User: The target is the transcriptional regulator MraZ.

Target sequence: MFFFGEFNYKLDEKGRIPVPPRFRIPLKDGFFLTPGPDNCINAYSIREWQTLSEKINSAVSSPSKLRKLKRAVFGQAFPAAIDGQGRVSLPESLRLHAGIAAEAVVVGVSDHLEIWAKETWDIEKADDQEQAWQILEGLENR

Starting binder sequence: SEIIEINIEFMDLTEKQQIQLARNKAKAFQKLVRRKGKPLKGVLIINIKKKDGKKVKVIFTFTFDEKGKLLSAKMEKNGKERDVKIKLN

The two are predicted to dock like this:
């Protein structure tokens, strides 16, 4: 599944946001929320969660670094499901990690979703736009 | 120097959670400083609603130099201000 676009939502009083309609079918059987390395929540379909697990389990690195990574990604993860109203509940610990209070942005980034506080996303988006094409050129150059 | 303010509302935050949120927003301010290349004062206001209906306001103030080095971080709660330790990259 290829996730793309950005969608702005307000949290309800129960800490829920809508799941963008285009993502409901790929996520219908459940998905996983975990703290992102940035100030966001990462959301993975079951398929992409398995792919991430395989990458981490096959990574070549020191055992202590791998244990820390596994604890951060898997140990702090939550199972999630779309409810009867097409919403997902964002756990309080993940909302605190991402600094999400009243407004969130759901962003598709190819192999997963990211969920950001609106004000944090506005800063991140501007920074990304300034750097993205330089980064791409760097990948093409030797 | 420029002052940028973020104002948010939460229910029942412990002091550890308040500092966690402060670190989250300080990282956002730091990115902004590094992009603009100018000194910045970031202000985070957290409005906490307690179970008993009382409201507590916690204010964090961050001062950055033009390269994004955090020069100071202060927390004001209940009319008292203190330095807080917030580690950024």
């Amino acid at each position: 599944m290829f996730f793309f676009g950005e969608f702005n939502y307000k949290l309800d009083e129960k800490g829920r946001i809508p799941v963008p309609p285009r993502f409901r079918i790929p996520l219908k059987d459940g998905f996983f929320l975990t703290p992102g390395p940035d100030n966001c929540i990462n959301a993975y379909s079951i398929r992409e969660w398995q792919t991430l697990s395989e990458k981490i389990n096959s990574a070549v690195s020191s055992p202590s670094k791998l244990r820390k990574l596994k604890r951060a990604v898997f140990g702090q993860a939550f199972p999630a499901a779309i409810d009867g109203q097409g919403r997902v509940s964002l756990p309080e610990s993940l909302r605190l990690h991402a600094g999400i209070a009243a407004e969130a942005v759901v962003v598709g980034v190819s192999d997963h979703l990211e969920i950001w506080a609106k004000e944090t996303w506005d800063i991140e988006k501007a920074d990304d736009q300034e750097q993205a094409w330089q980064i791409l050129e760097g990948l093409e150059n030797r | 120097s420029e002052i940028i303010e973020i104002n948010i509302e939460f229910m029942d935050l412990t002091e550890k959670q308040q500092i966690q949120l402060a670190r989250n927003k300080a990282k956002a301010f730091q990115k902004l400083v590094r992009r603009k290349g100018k000194p910045l004062k970031g202000v985070l206001i957290i409005n906490i609603k307690k179970k008993d209906g009382k409201k507590v306001k916690v204010i964090f103030t961050f001062t950055f130099d033009e390269k994004g080095k955090l020069l100071s971080a202060k927390m004001e709660k209940n009319g008292k201000e203190r330095d807080v330790k917030i580690k950024l990259n």

Every structure and binding outcome here comes from computation, not from experiment.

In the binder's first helix, L21 rests against the target's G99. Weaker or stronger: the binder with L21H?

Reply: Weaker, by prediction, so L21 stays. The complex can no longer be placed reliably, leaving the new contacts unknown. Glycine has no side chain, and leucine may cover that exposed stretch of target loop better than a polar ring does.

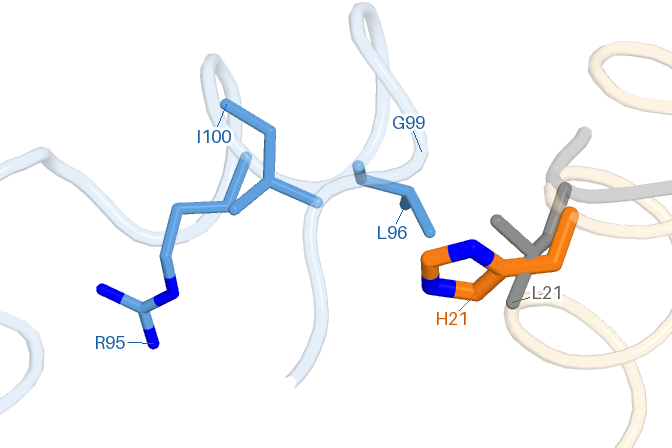
L21H beside target R95, L96, G99 and I100, with the old side chain gray, the new one orange and target residues blue. Each close-up shows one of several predicted models, with close polar atoms joined by dashes; the text follows the consensus of the predictions, so the two can differ.

User: In the same helix, Q17 lies against target L96. Suppose Q17F were present. Would this become a poorer binder?

Reply: Yes, a poorer one in the model, and Q17 is kept. F17 still meets L96, so the contacts don't explain the loss.

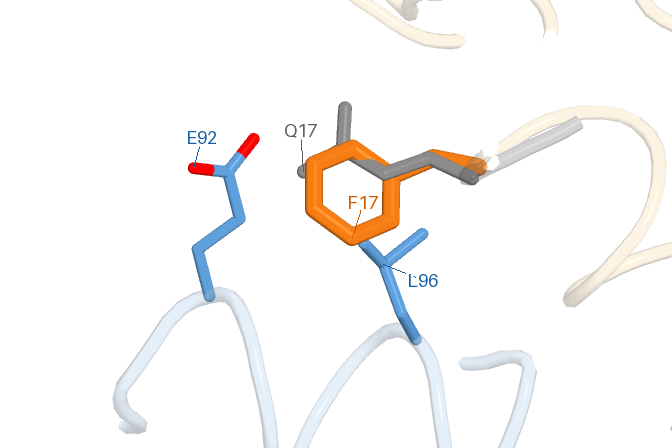
Q17F with target E92 and L96.

User: Further along the helix, N24 touches target N39, hydrogen-bonds to it through its own backbone, and also bonds to the backbone of target H97 and A98. Would the binder bind better or worse after N24D?

Reply: Much worse, the prediction says, and the change is dropped. No dependable binding arrangement emerges. A negative charge may be poorly tolerated close to backbone carbonyls and the target's acidic D38.

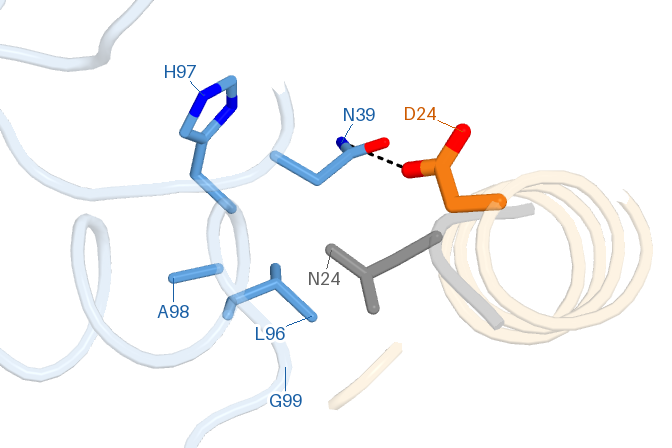
N24D with target N39, H97 and A98.

User: True or false: N24V, replacing that same hydrogen-bonding asparagine, would cost the binder some of its binding.

Reply: False; it gains predicted binding, and N24V enters the parent sequence. V24 keeps contact with target N39 without the hydrogen bonds, so those appear dispensable. A compact, uncharged side chain may fit here without the cost of stripping water from a polar group.

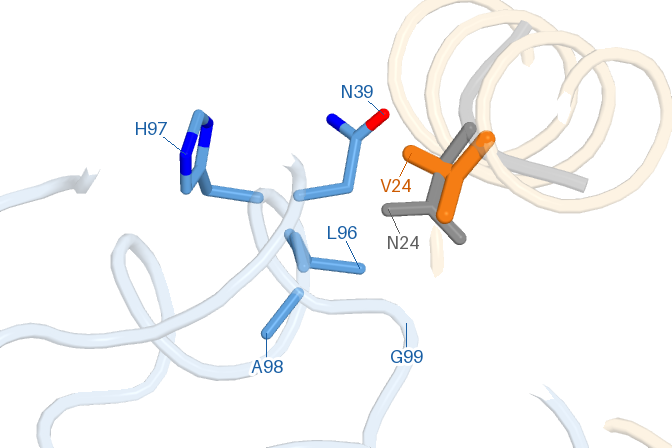
N24V with target N39, H97 and A98.

User: Its helix neighbor K25 touches target G99, hydrogen-bonds to that residue's backbone and to T120, and forms a salt bridge with E119. Weaker or stronger with K25E?

Reply: Far weaker, as computed, so K25 remains. The model finds no trustworthy docking. Glutamate would probably repel target E119, and it cannot donate a hydrogen bond to a backbone carbonyl.

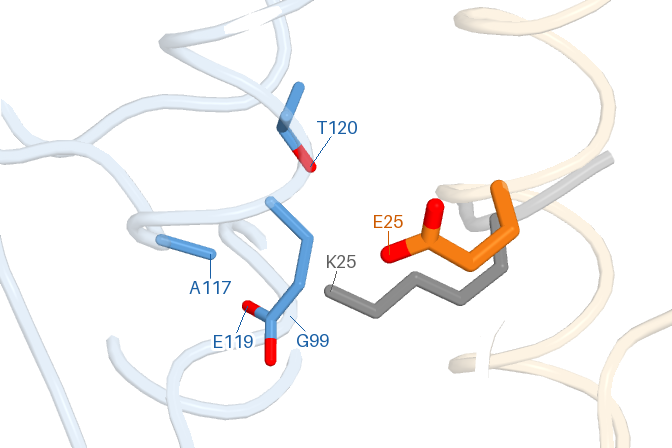
K25E with target G99, E119 and T120.

User: On the binder's first strand, F10 sits against target L96, I100 and A101. Suppose F10W were present. Would binding suffer?

Reply: No, it is predicted to improve, and the parent sequence now carries N24V/F10W. W10 keeps those contacts, reaches target R95 and hydrogen-bonds to E92. The larger ring likely covers more of this nonpolar patch while offering an NH at its edge.

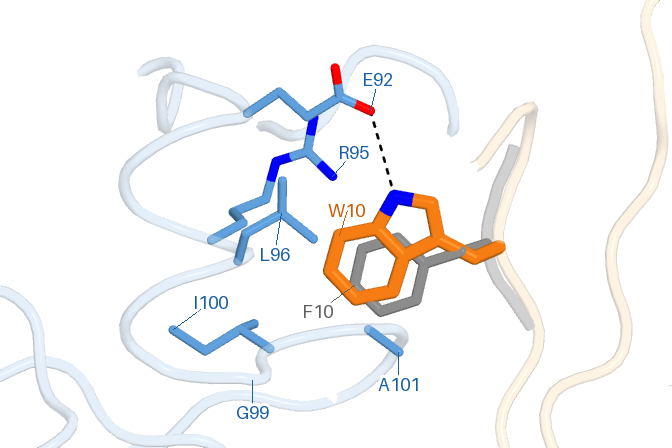
F10W with target E92, R95, L96, I100 and A101.

User: In the parent sequence, the helix residue K31 forms salt bridges with target D38 and E124. Better or worse after K31D?

Reply: Much worse, according to the model, so it is discarded. D31 puts a negative charge near E124, likely turning attraction into repulsion. Binder K25 regains a bond to T120, but W10 loses its bond to E92, and R35 loses contact with A126 and E130.

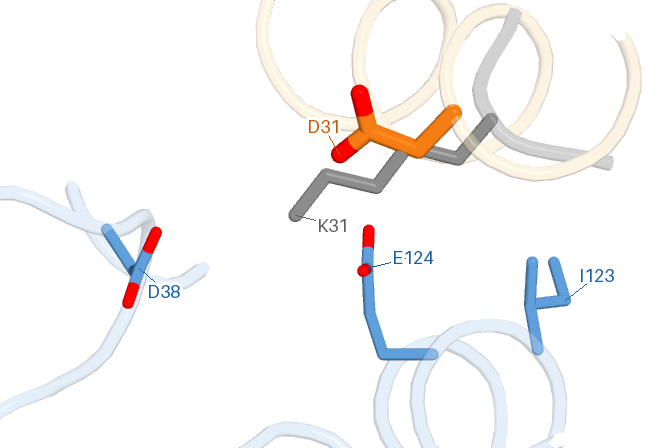
K31D with target D38, I123 and E124.

User: On the first strand, I8 leans on target A101. True or false: I8H would cost some binding.

Reply: False; predicted binding is retained, though with no gain the parent sequence stands. H8 still touches A101 and hydrogen-bonds to target E119. Binder K25 bonds to T120, while W10's bond to E92 disappears. These gains and losses may cancel.

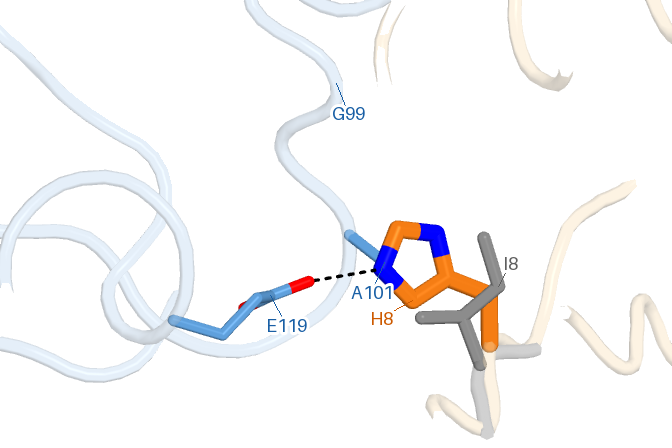
I8H with target G99, A101 and E119.

User: M11, on that strand, only grazes target E92. Weaker or stronger with M11R?

Reply: Neither, by prediction, and M11 stays. R11 is just as marginal to E92 and forms no salt bridge. An opposite charge probably offers little unless it can reach its partner.

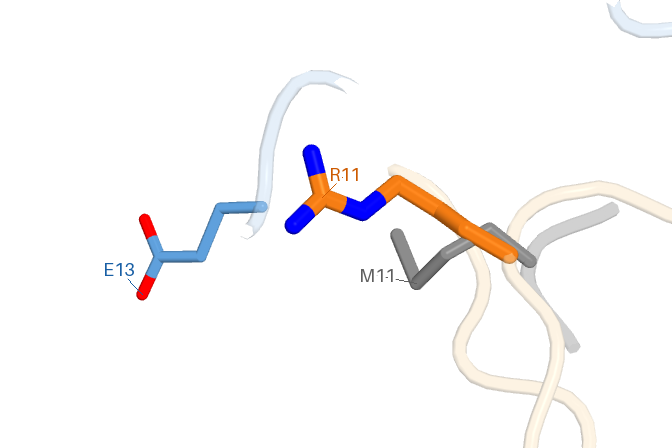
M11R with target E13.

User: Back to L21, which covers target G99. Suppose L21E were present. Would this be a poorer binder?

Reply: Yes, a poorer one is expected, and leucine is retained. E21 brings its charge close to target E119. Binder K25 settles against E119 but loses its snug contact with G99, I8 leaves A101, and W10's bond to E92 goes. Since histidine also fared worse, the position seems to prefer a nonpolar side chain.

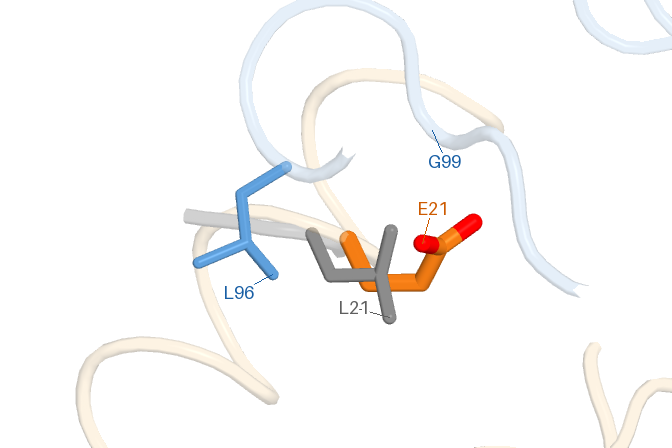
L21E with target L96 and G99.

User: The helix residue R35 lies along target A126, D127 and E130, making a salt bridge with E130. Would binding be better or worse after R35I?

Reply: Neither; the prediction is similar, so the change isn't adopted. I35 touches only D127. The lost salt bridge may be worth little because it is exposed to water at the rim of the interface.

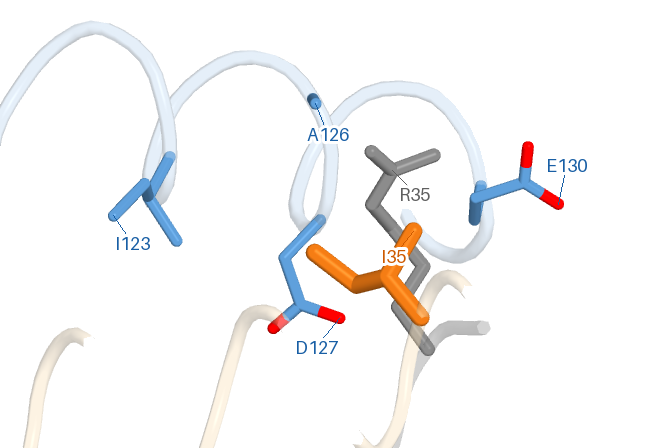
R35I with target A126, D127 and E130.

User: Also in that helix, L32 just brushes target I123. True or false: L32V would cost some binding.

Reply: False; computed binding holds about level, and the parent sequence is unchanged. V32 makes closer contact with I123 and binder L21 reaches L96, while W10 loses its bond to E92. Either aliphatic side chain seems adequate here.

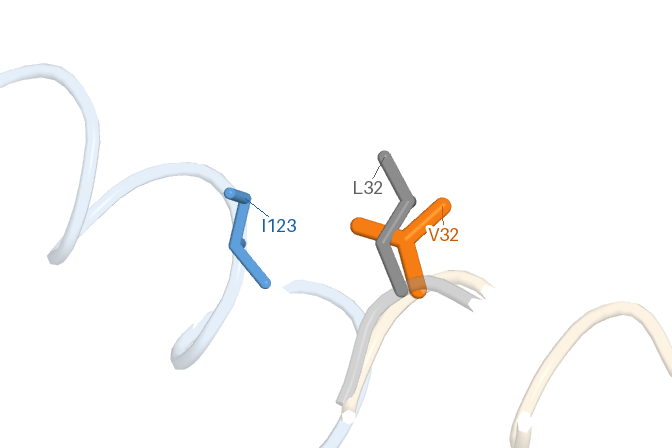
L32V with target I123.

User: Returning to I8 and its contact with target A101, weaker or stronger with I8V?

Reply: Weaker in the model, so I8 stays. V8 still touches A101. W10's bond to E92 is lost, but that also happened in rounds with no penalty. Since histidine was tolerated, valine may simply be too short to fill the space.

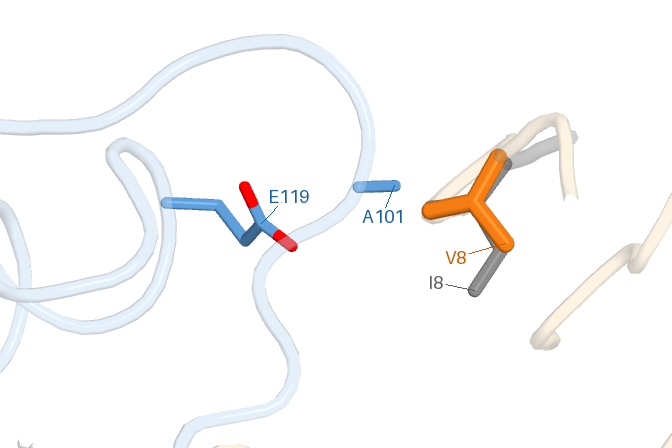
I8V with target A101 and E119.

User: Next along the strand, E9 has only slight contact with target A101. Suppose E9P were present. Would it make a poorer binder?

Reply: Yes, a far poorer one by prediction, and it is set aside. P9 touches target A102, and W10's bond to E92 is gone. Proline lacks a backbone NH and restricts the chain's shape, so it probably distorts the strand that presents I8 and W10.

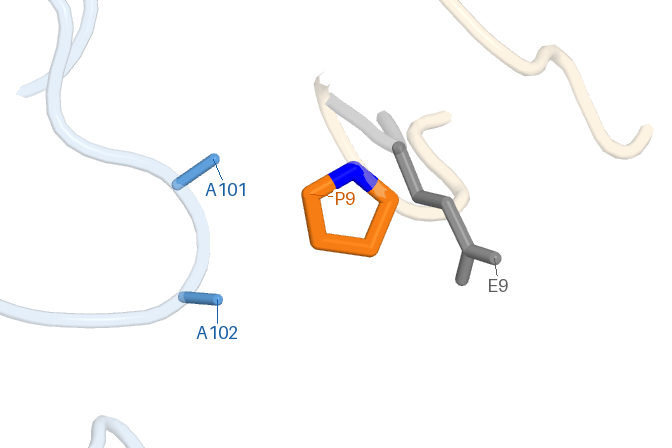
E9P with target A101 and A102.

User: In the parent sequence, K25 touches target G99, bonds to its backbone and pairs with E119. Better or worse after K25M?

Reply: Much worse, as modelled, so lysine is kept. M25 lies against G99 and T120 with neither the hydrogen bond nor the salt bridge. Binder W10 also loses its bond to E92, and R35 its close contact with E130. Methionine is similar in length and adds no repulsion, so together with K25E this suggests that lysine's charged tip is what matters.

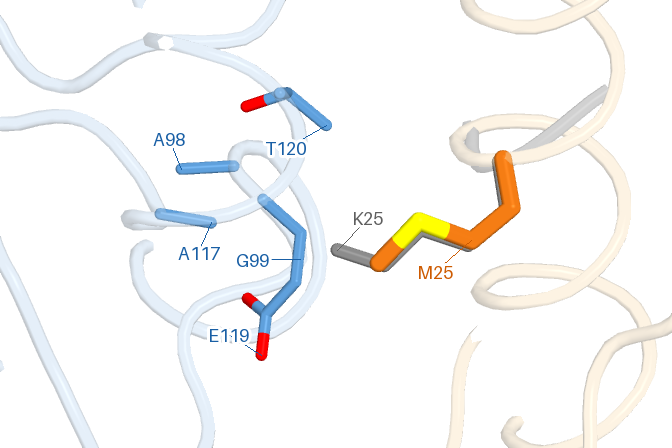
K25M with target G99, E119 and T120.

User: True or false: M11I, at the strand position that skims target E92, would cost some binding.

Reply: False; predicted binding is about the same, and M11 remains. I11 hardly reaches E92 either. With arginine also neutral, this position probably lies outside the working interface.

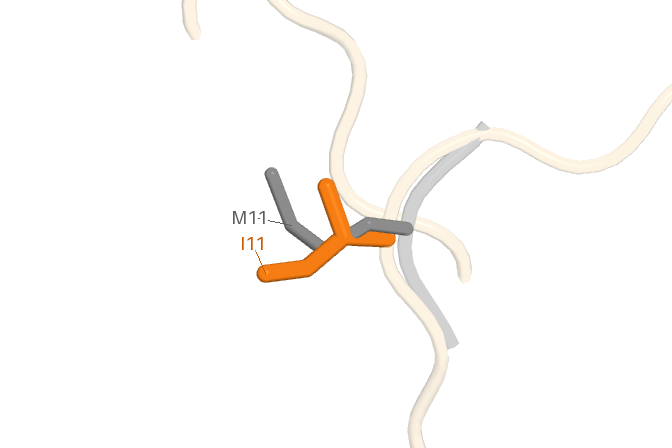
M11I, with no target residue near enough to be drawn.

User: The helix residue K27 now makes only glancing contact with target N39. Weaker or stronger with K27R?

Reply: Neither, the model indicates, so K27 stays. R27 keeps the positive charge and the same faint contact, which likely leaves the target little to distinguish.

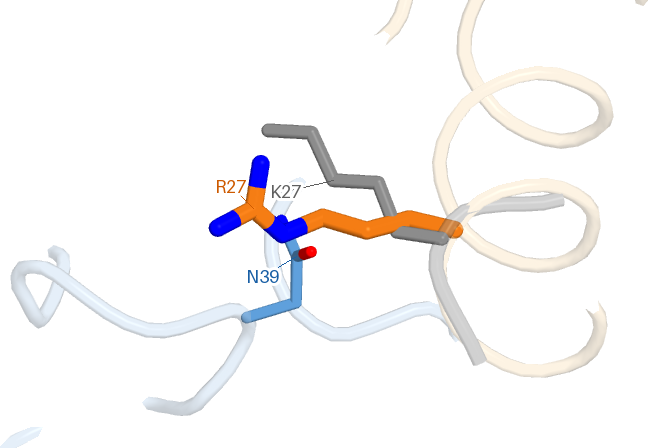
K27R with target N39.

User: In the loop between the first strand and helix, L13 scarcely reaches target L96. Suppose L13F were present. Would binding be poorer?

Reply: Yes, far poorer by prediction, and the change is not kept. F13 presses on L96, while binder W10 loses both that contact and its bond to E92. Binder K25 gains a bond to T120. The added ring seems to crowd tryptophan out of its place.

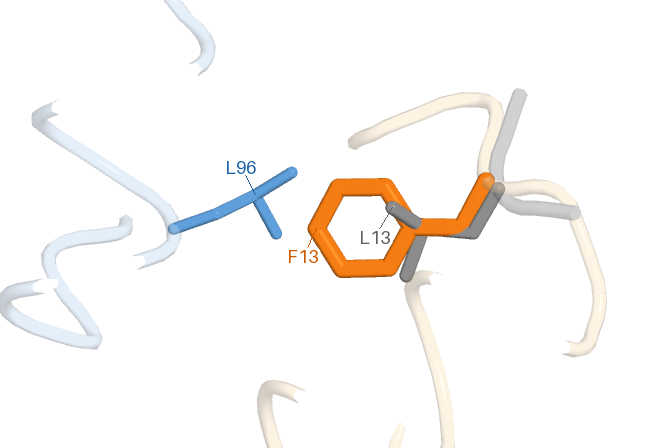
L13F with target L96.

User: Which design is best overall, and what does this target want from a binder?

Reply: The best carries F10W/N24V and is predicted to bind far better than the start, with a confidently modelled interface.

Final sequence: SEIIEINIEWMDLTEKQQIQLARVKAKAFQKLVRRKGKPLKGVLIINIKKKDGKKVKVIFTFTFDEKGKLLSAKMEKNGKERDVKIKLN

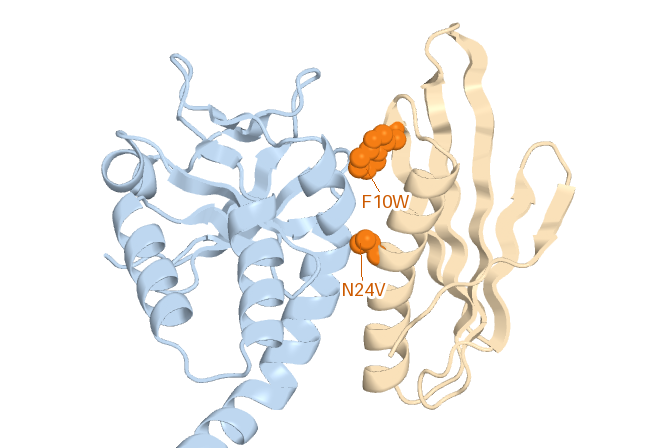
The whole final complex, with the target pale blue, the binder pale orange and the side chains that differ from the start as orange spheres.

The predictions favor covering the target's L96, G99, I100 and A101 with well-fitted, mostly nonpolar side chains. That means tryptophan at binder position 10, leucine at 21, and something larger than valine at 8, where isoleucine and histidine both serve. At 24, compact, uncharged valine is preferred against target N39.

They also favor positive charges facing the target's acidic residues: binder K25 at E119 and the G99 backbone, and K31 at D38 and E124. Binder positions 11, 27, 32 and 35 tolerate the replacements tried.

The predictions argue against acidic residues at binder positions 21, 24, 25 and 31, histidine at 21, an uncharged stand-in for K25, proline at strand position 9, and phenylalanine at 13 or 17 beside target L96.